The target was the energy transducer TonB, from an unclassified Roseateles.

Target sequence: MSSRDLRPLGVLCLALLLPAAQAQEAAPQFSIKDSEARTGSKFRREIATSTRVPLNLRYEQMSPQQQADLKAPYEQMGPNDEPPFPAQGLKAVVSEMIEAQKILQVQGQLRLHAQISAQGRVTSVAIMESVDRQFDAYVAGILSRTRFKPALCAGQPCSQDYLFHWQLSLTPG

Starting minibinder: MSRAERVRKRIERILEEPGEEDPEFIREAVRRVKESGKGLTSEEVDELKERLEEEFEDPEEVQMYFMLLDLLYIINQ

Computed backbone of the complex, before any changes:
Amino acid sequence: MSSRDLRPLGVLCLALLLPAAQAQEAAPQFSIKDSEARTGSKFRREIATSTRVPLNLRYEQMSPQQQADLKAPYEQMGPNDEPPFPAQGLKAVVSEMIEAQKILQVQGQLRLHAQISAQGRVTSVAIMESVDRQFDAYVAGILSRTRFKPALCAGQPCSQDYLFHWQLSLTPG
Amino acid sequence: MSRAERVRKRIERILEEPGEEDPEFIREAVRRVKESGKGLTSEEVDELKERLEEEFEDPEEVQMYFMLLDLLYIINQ
């Protein structure tokens, strides 16, 4: 009859869970160029160059140069990494945004970061540069309901931010 | 006051309290979101947008309610 055992109760299982969770979230992934907060001003110039991506193309239909332009705002991307992108391209998003722009008569640079899950769903949208509070929220709503191709990290779906940067201007007359 | 400013103010008013001129299904949607504190589902937004296109002829009014519905979607996101 061994009666000195009140301590040993199943602590082992708990220890095994911690390493897996940490490795999953801390490692590997490419990220937006954000060495602490530099993405804002640098993005403004780089995004303007890369926003020449055709509205009607899905990511897989883009040329290597077009895909490289979409990758430029990210760092540490390997050969099997892909950024997230609207599953059917940008046309529907941009068309709805432009209709709202015409009615609200907004101008300026809109910059949003949409967090995209590994399942291709938008889980949050951050407003990085605003043109109009009501308009910004509307575009965030459009993005939040948009289906995405998820990012790939080493060929596997992963969570990553999508950068939406749009220069809005009103053409006279 | 500009047309755009009138649209902005109308959206703000409807979000605070819809009027008799607003469709019953819009008033219901606003009430439910305010009482529950939960935004519309994506399916609800799609359904209500389709209904707006069927019942309204004025493109500006339809677009205004479209903007309202997406705002009601994101309100708790």
């Amino acid at each position: 009859m061994s009666s000195r055992d009140l301590r040993p109760l199943g602590v082992l299982c708990l220890a095994l869970l911690l390493p897996a969770a940490q490795a999953q979230e801390a490692a590997p992934q490419f990220s937006i160029k954000d060495s602490e907060a530099r993405t804002g001003s640098k993005f403004r110039r780089e995004i303007a160059t890369s926003t020449r991506v055709p509205l009607n193309l899905r990511y897989e239909q883009m040329s290597p140069q077009q895909q490289a332009d979409l990758k430029a705002p990210y760092e540490q991307m390997g050969p099997n990494d892909e950024p997230p992108f609207p599953a059917q391209g940008l046309k529907a998003v941009v068309s709805e945004m432009i209709e709202a722009q015409k009615i609200l008569q907004v101008q300026g640079q809109l910059r949003l970061h949409a967090q995209i899950s590994a399942q291709g769903r938008v889980t949050s949208v951050a407003i990085m540069e605003s043109v109009d509070r009501q308009f910004d929220a509307y575009v965030a709503g459009i993005l939040s309901r948009t289906r995405f191709k998820p990012a790939l990290c080493a060929g596997q779906p992963c969570s990553q931010d999508y950068l939406f940067h749009w220069q809005l201007s009103l053409t006279p007359g | 006051m500009s047309r755009a400013e009138r649209v902005r103010k109308r959206i703000e008013r409807i979000l605070e309290e819809p009027g008799e001129e607003d469709p019953e299904f819009i008033r219901e949607a606003v009430r439910r979101v305010k009482e529950s504190g939960k935004g519309l589902t994506s399916e609800e937004v799609d359904e209500l947008k389709e209904r707006l296109e069927e019942e309204f002829e004025d493109p500006e009014e339809v677009q205004m309610y479209f903007m309202l519905l997406d705002l009601l979607y994101i309100i708790n996101q």

All structures and effects described here came from computational predictions of the binding interface, and none was measured.

The first mutant carried E12D, in helix 1 of the binder, where Glu12 only grazed the target's Gln134. In silico, its affinity improved over the parent sequence, meaning the best design up to that point. Asp12 formed a hydrogen bond with Gln134, and binder Leu71 gained contact with target Tyr138. Aspartate is one methylene shorter than glutamate, which probably placed the same charge at a better distance from the glutamine amide. E12D became part of the parent sequence.

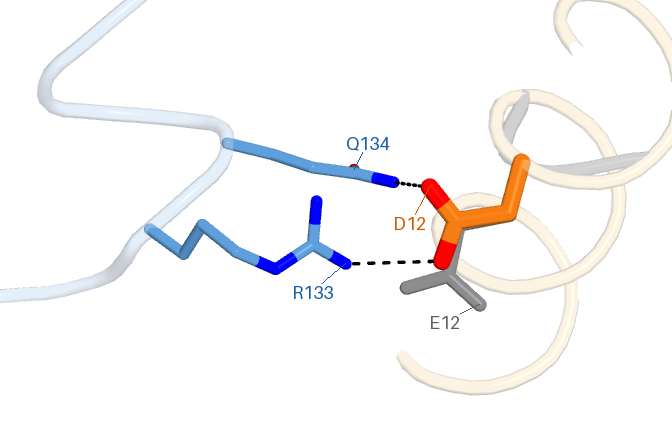
E12D near target Arg133 and Gln134, with the old side chain gray, the new one orange and target residues blue. Throughout, dashed lines are the polar contacts of just the one model drawn; only those that persist from model to model count as bonds in the text.

The next mutant combined the reversion D12E with I75P. Binder Asp12 had bonded to target Gln134, while Ile75, near the end of helix 4, had no stable contact. The predicted effect on affinity was detrimental. Glu12 formed a salt bridge with target Arg133, and Pro75 lay against target Thr123 and Ser144, but binder Ile74 lost target Gly141. Giving up the Gln134 bond may have been costly, and so may placing proline, which lacks a backbone NH, in a helix. Neither mutation was kept.

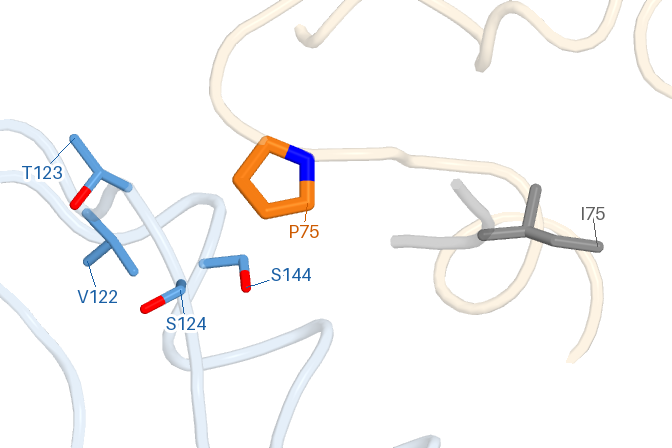
I75P with target Val122, Thr123, Ser124 and Ser144.

Q63V, F66T and D70Y were made together in helix 4. Binder Gln63 had rested on target Glu99 and Ile103 and hydrogen-bonded to Tyr138, which binder Phe66 just brushed. Asp70 had touched Tyr138 and paired with target Arg145, close to the like charge of Glu96. After these mutations, the binder was predicted to bind more tightly.

Tyr70 hydrogen-bonded to Glu96 and Arg145 and packed against both, as well as target Tyr138, Gly141 and Ile142. Val63 kept the packing of Gln63 without its hydrogen bond, and Thr66 stayed marginal. Tyrosine plausibly suited this spot because it removed a repulsion, covered the surface left open by a glycine and offered a hydroxyl to the charged neighbors. Its share of the gain was not isolated, and all three mutations were carried forward.

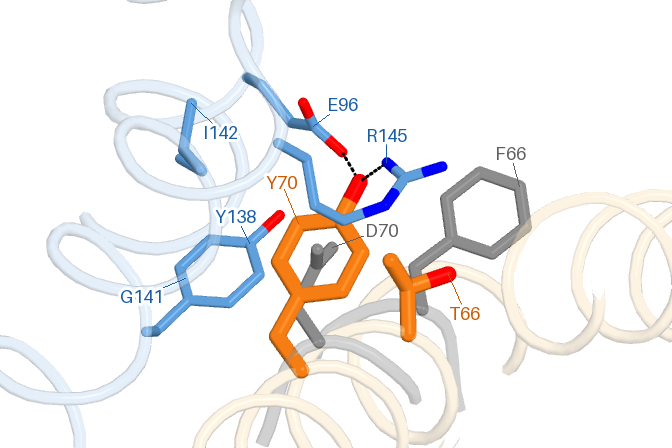
D70Y and F66T with target Glu96, Tyr138, Gly141, Ile142 and Arg145.

M67K, Y73K and I74V also lay in helix 4. Binder Met67 had sat against target Ala100, Leu104 and Tyr138, Tyr73 against Ser144 and Arg145, and Ile74 against Ala137. The combination was predicted to weaken binding greatly and was discarded. The model could not place this binder reliably, so its contacts were unknown. On general chemistry, Lys67 would have put a charge into a hydrophobic patch, and Lys73 would have faced a positive arginine.

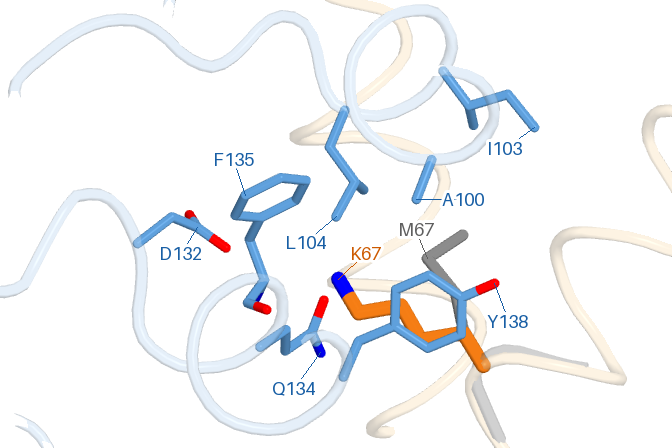
M67K, laid onto the earlier pose, with target Ala100, Ile103, Leu104, Asp132, Gln134, Phe135 and Tyr138.

L68V and I74L followed in the same helix. Binder Leu68 had made no lasting target contact, and Ile74 had touched target Ala137. Next to the parent sequence, this mutant was computed to bind worse, and it was dropped. Val68 stayed off the target, while Leu74 reached Ala140 and Gly141 in addition to Ala137. The contacts did not explain the loss, and broader contact was evidently no guarantee of a better design.

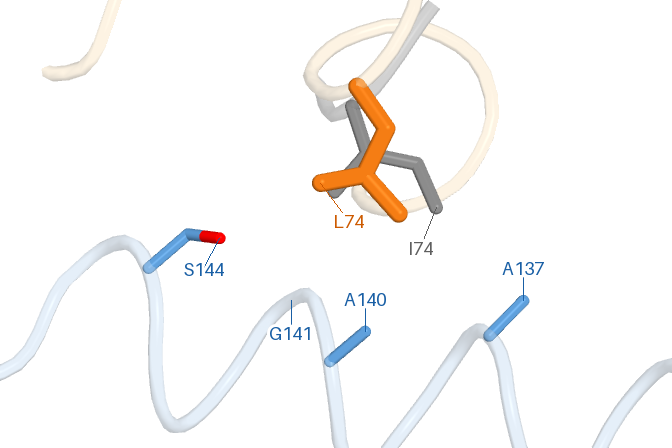
I74L with target Ala137, Ala140, Gly141 and Ser144.

R8Q in helix 1 was paired with E60D in helix 4. Binder Arg8 had formed a salt bridge with target Asp132, hydrogen-bonded to the backbone of Leu104 and, through its own backbone, to Gln134, and packed on both. Glu60 had leaned on target Ile103. Predicted binding deteriorated sharply, and the parent sequence stood. Asp60 still touched Ile103, but Gln8 kept only packing on Gln134. The binder shifted, and its Asp12 lost the Gln134 bond. Glutamine lacks arginine's charge and reach, which probably left helix 1 poorly anchored.

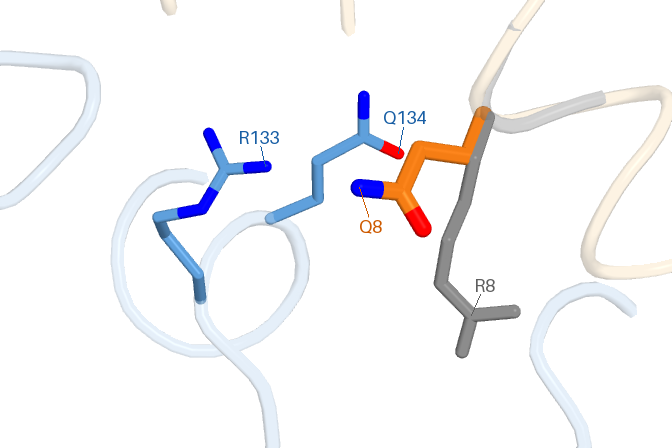
R8Q with target Arg133 and Gln134.

A4L, D46Q and Y70I touched helices 1, 3 and 4, respectively. Binder Ala4 had fitted against target Leu104 and Gln105, Asp46 had paired with Arg145, and Tyr70 had spanned Glu96 and Arg145. In silico, affinity fell far below that of the parent sequence, which was retained. Ile70 touched only target Tyr138 and Gly141, and Gln46 replaced the salt bridge with a hydrogen bond. Leu4 reached target Val106 and Asp132 in a shifted pose, with binder Arg8 pulled off Leu104. Added bulk in helix 1 and weaker polar contacts around Arg145 could both have contributed.

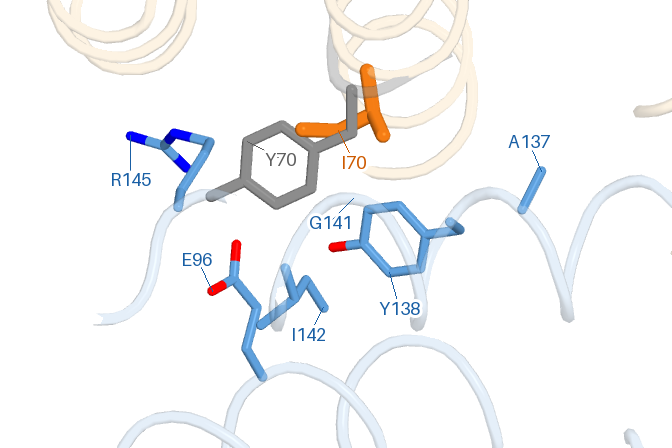
Y70I with target Glu96, Ala137, Tyr138, Gly141, Ile142 and Arg145.

I11E and M67V replaced binder Ile11, which had packed on target Gln134, and Met67, which had covered Ala100, Leu104 and Tyr138. The expected effect on affinity was strongly detrimental, and both were rejected. Glu11 still touched Gln134, but Val67 met only Gln134 and Tyr138. Short, branched valine seemed unable to reach across the hydrophobic patch as methionine had, and the new charge at position 11 may have added a desolvation cost.

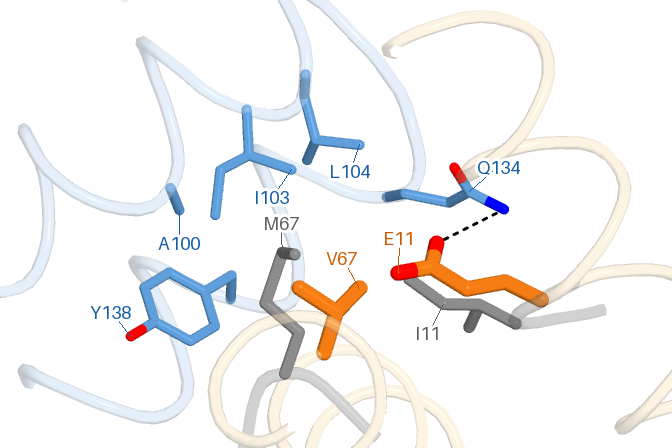
M67V and I11E with target Ala100, Ile103, Leu104, Gln134 and Tyr138.

Another mutant carried D12M, V45A and E60N. Binder Asp12 had bonded to target Gln134, Val45 in helix 3 had supported Arg145, and Glu60 had touched Ile103. After these mutations, the modelled binder held far more loosely, so none was kept. Each new side chain made only glancing contact with its former partner. Methionine could not stand in for a carboxylate, and the two smaller residues probably fell short, so several modest losses may have added up.

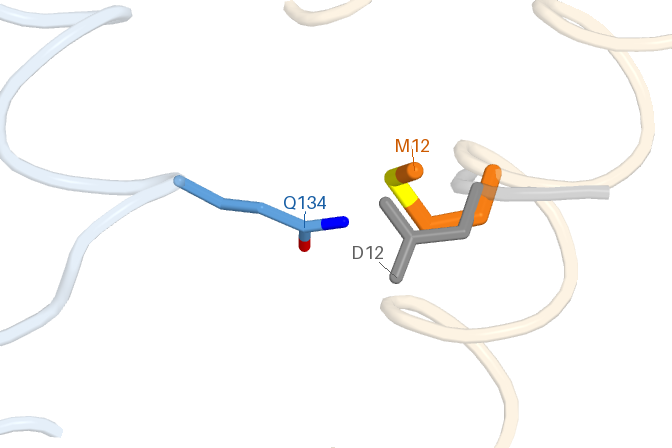
D12M with target Gln134.

V45A was next combined with K49G and M64F. Binder Val45 had packed on target Arg145, and Lys49, also in helix 3, had formed a salt bridge with Glu96 while lying near the like charge of Arg145. Met64 had no steady partner on the target. The three mutations greatly weakened predicted binding and were set aside. Ala45 scarcely reached Arg145, and neither Gly49 nor Phe64 engaged the target. The lost salt bridge and thinner packing were plausible causes, as was glycine's tendency to destabilize a helix.

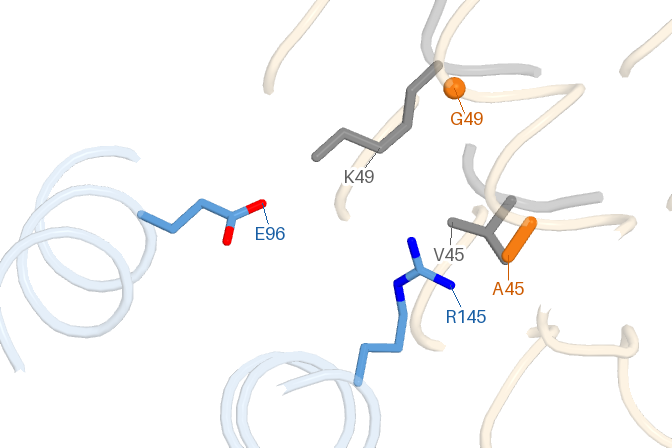
K49G and V45A with target Glu96 and Arg145.

S42W, M67L and Y73Q came next. Binder Ser42, in helix 3, had only skimmed target Arg145, Met67 had covered the Ala100, Leu104 and Tyr138 patch, and Tyr73 had lain on Ser144 and Arg145. This mutant was predicted to bind worse than the parent sequence and did not replace it. In a shifted pose, Trp42 touched target Arg121, and Gln73 bonded to Ser144 but left Arg145. Leu67, like valine earlier, met Gln134 and Tyr138 and missed Ala100 and Leu104, again suggesting a need for methionine's unbranched reach.

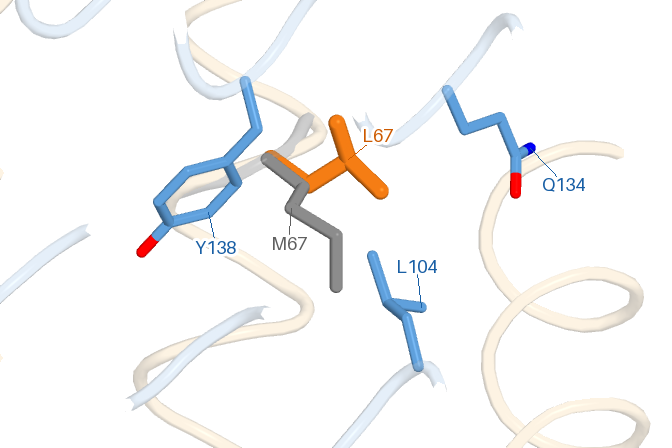
M67L with target Leu104, Gln134 and Tyr138.

R8H was made alone, replacing the binder arginine that linked target Leu104, Asp132 and Gln134. Computed binding deteriorated markedly, and Arg8 was kept. His8 packed on and hydrogen-bonded to Gln134 but engaged neither Asp132 nor Leu104. The pose moved, with binder Ala4 leaving target Gln105 and Val7 leaving Ile103. Here the loss could be assigned to one position. Histidine was probably too short, and too seldom charged, to hold helix 1 in place.

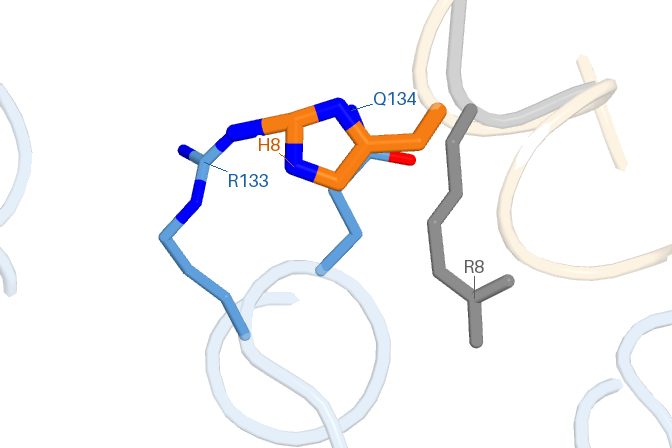
R8H with target Arg133 and Gln134.

R8S and Y70W replaced that same arginine and the binder tyrosine bonded to target Glu96 and Arg145. In silico, affinity declined steeply, and the mutant was abandoned. Ser8 kept only a hydrogen bond to target Gln134, and the binder shifted again. Trp70 packed on Tyr138, Gly141 and Arg145 but lost the hydrogen bonds and the contact with Ile142. The larger ring did not reproduce tyrosine's contacts, although removing Arg8 might have explained the result by itself.

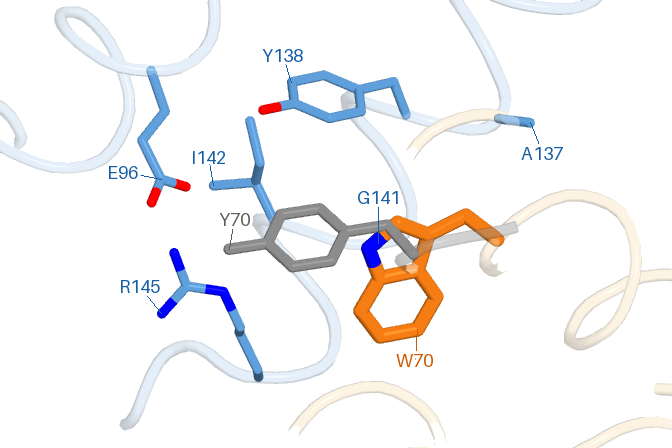
Y70W with target Glu96, Ala137, Tyr138, Gly141, Ile142 and Arg145.

D22E changed a binder loop residue that had no persistent contact with the target. No effect on affinity was expected from the model, and the parent sequence stayed as it was. Glu22 also remained clear of the target, although the pose moved. A swap that preserved charge away from the interface presumably had little to gain or lose.

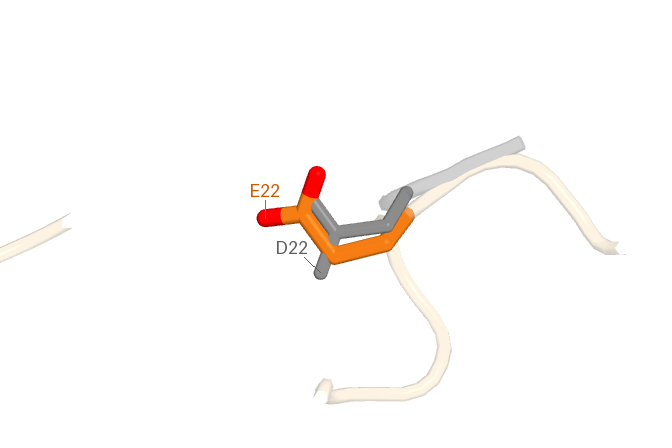
D22E, with no target residue close enough to be drawn.

R8M, E60A and L71F were then combined. Binder Arg8 had held target Leu104, Asp132 and Gln134, Glu60 had touched Ile103, and Leu71 in helix 4 had rested on Ala137. After these mutations, the binder was expected to bind much more loosely, and they were not adopted. Ala60 and Phe71 kept the same partners, but Met8 merely packed on Gln134. The pose shifted, and binder Ile11 and Asp12 lost their contacts with Gln134. A long side chain without arginine's guanidinium group was apparently insufficient.

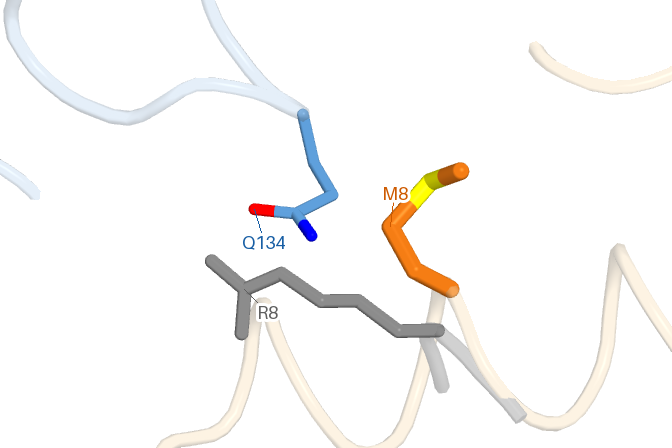
R8M with target Gln134.

S42N and L71A replaced binder Ser42, at the fringe of target Arg145, and Leu71, which lay on Ala137. Together they strengthened predicted binding, and both entered the parent sequence. Asn42 hydrogen-bonded to Arg145, while binder Tyr70 kept its hydrogen bond only to Glu96. Ala71 made no stable contact, yet binder Val63 gained target Ala100 and Met67 gained Ile103. Asparagine's longer reach may have helped, or the smaller alanine may have let helix 4 settle closer. The two effects were not separated.

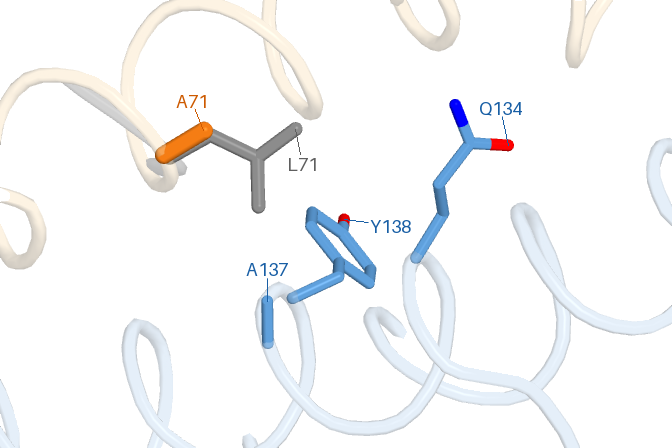
L71A with target Gln134, Ala137 and Tyr138.

V45L and Y73D altered two binder residues that packed on target Arg145, with Tyr73 also covering Ser144. Next to the new parent sequence, this mutant was predicted to bind far worse, and it was discarded. Leu45 still touched Arg145, but Asp73 lost the target altogether. Binder Asn42 lost its bond to Arg145, although Tyr70 regained one. An opposite charge did not ensure a salt bridge, probably because aspartate was too short to reach where the ring had lain.

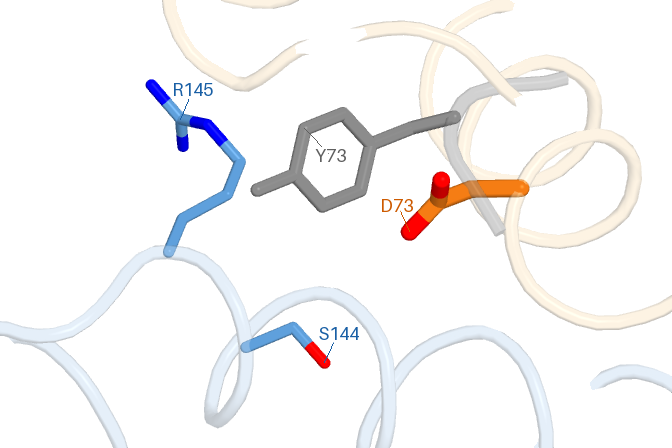
Y73D with target Ser144 and Arg145.

A4I, R8Q and Y70G replaced binder Ala4, beside target Leu104 and Gln105, Arg8, paired with Asp132, and Tyr70, bonded to Glu96 and packed around Gly141. Predicted binding deteriorated severely, and none was retained. Ile4 reached target Val106 and Asp132, Gln8 hydrogen-bonded to Asp132, and Gly70 only grazed Ala137. In the shifted pose, binder Asn42 and Asp46 both lost their bonds to Arg145. New contacts elsewhere apparently could not make up for removing the arginine and the ring together.

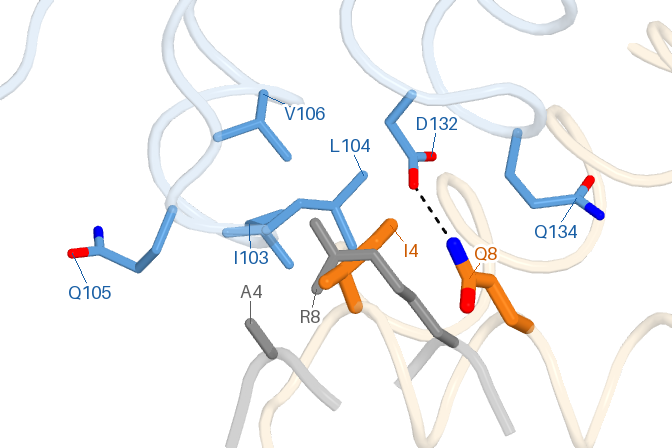
R8Q and A4I with target Ile103, Leu104, Gln105, Val106, Asp132 and Gln134.

The best design overall carried E12D, S42N, Q63V, F66T, D70Y and L71A. It had a confidently modelled interface and was predicted to bind far better than the starting design.

Final sequence: MSRAERVRKRIDRILEEPGEEDPEFIREAVRRVKESGKGLTNEEVDELKERLEEEFEDPEEVVMYTMLLYALYIINQ

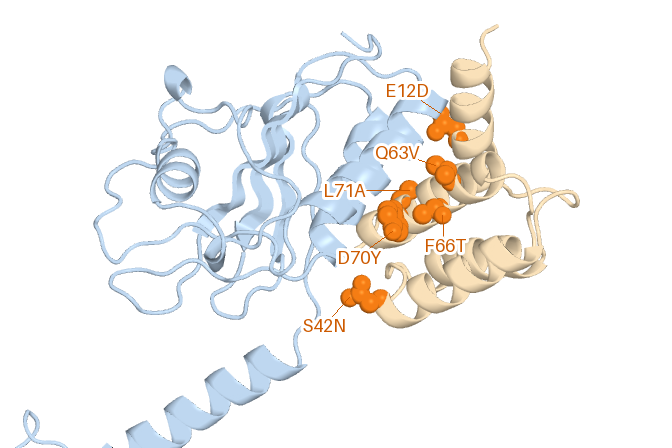
The final complex, with the target pale blue, the binder pale orange and the side chains that differ from the start as orange spheres.

Taken together, the predictions favored three features in a binder for this target. In helix 1, they favored Arg8 for target Asp132 and the Leu104 backbone, with Ile11 and the short, acidic Asp12 against Gln134. Over the hydrophobic patch of target Ala100, Ile103, Leu104 and Tyr138, they favored the flexible binder Met67, with Val63 alongside. Around target Glu96 and Arg145, they favored the rings of binder Tyr70 and Tyr73, packing from Val45, and polar contacts from Asn42, Asp46 and Lys49.

The clearest thing to avoid was replacing Arg8, which greatly lowered predicted affinity even on its own. The models also disfavored mutants with bulk at position 4, a branched or charged residue at 67, or no tyrosine at 70 or 73, although those changes were only seen in combination with others.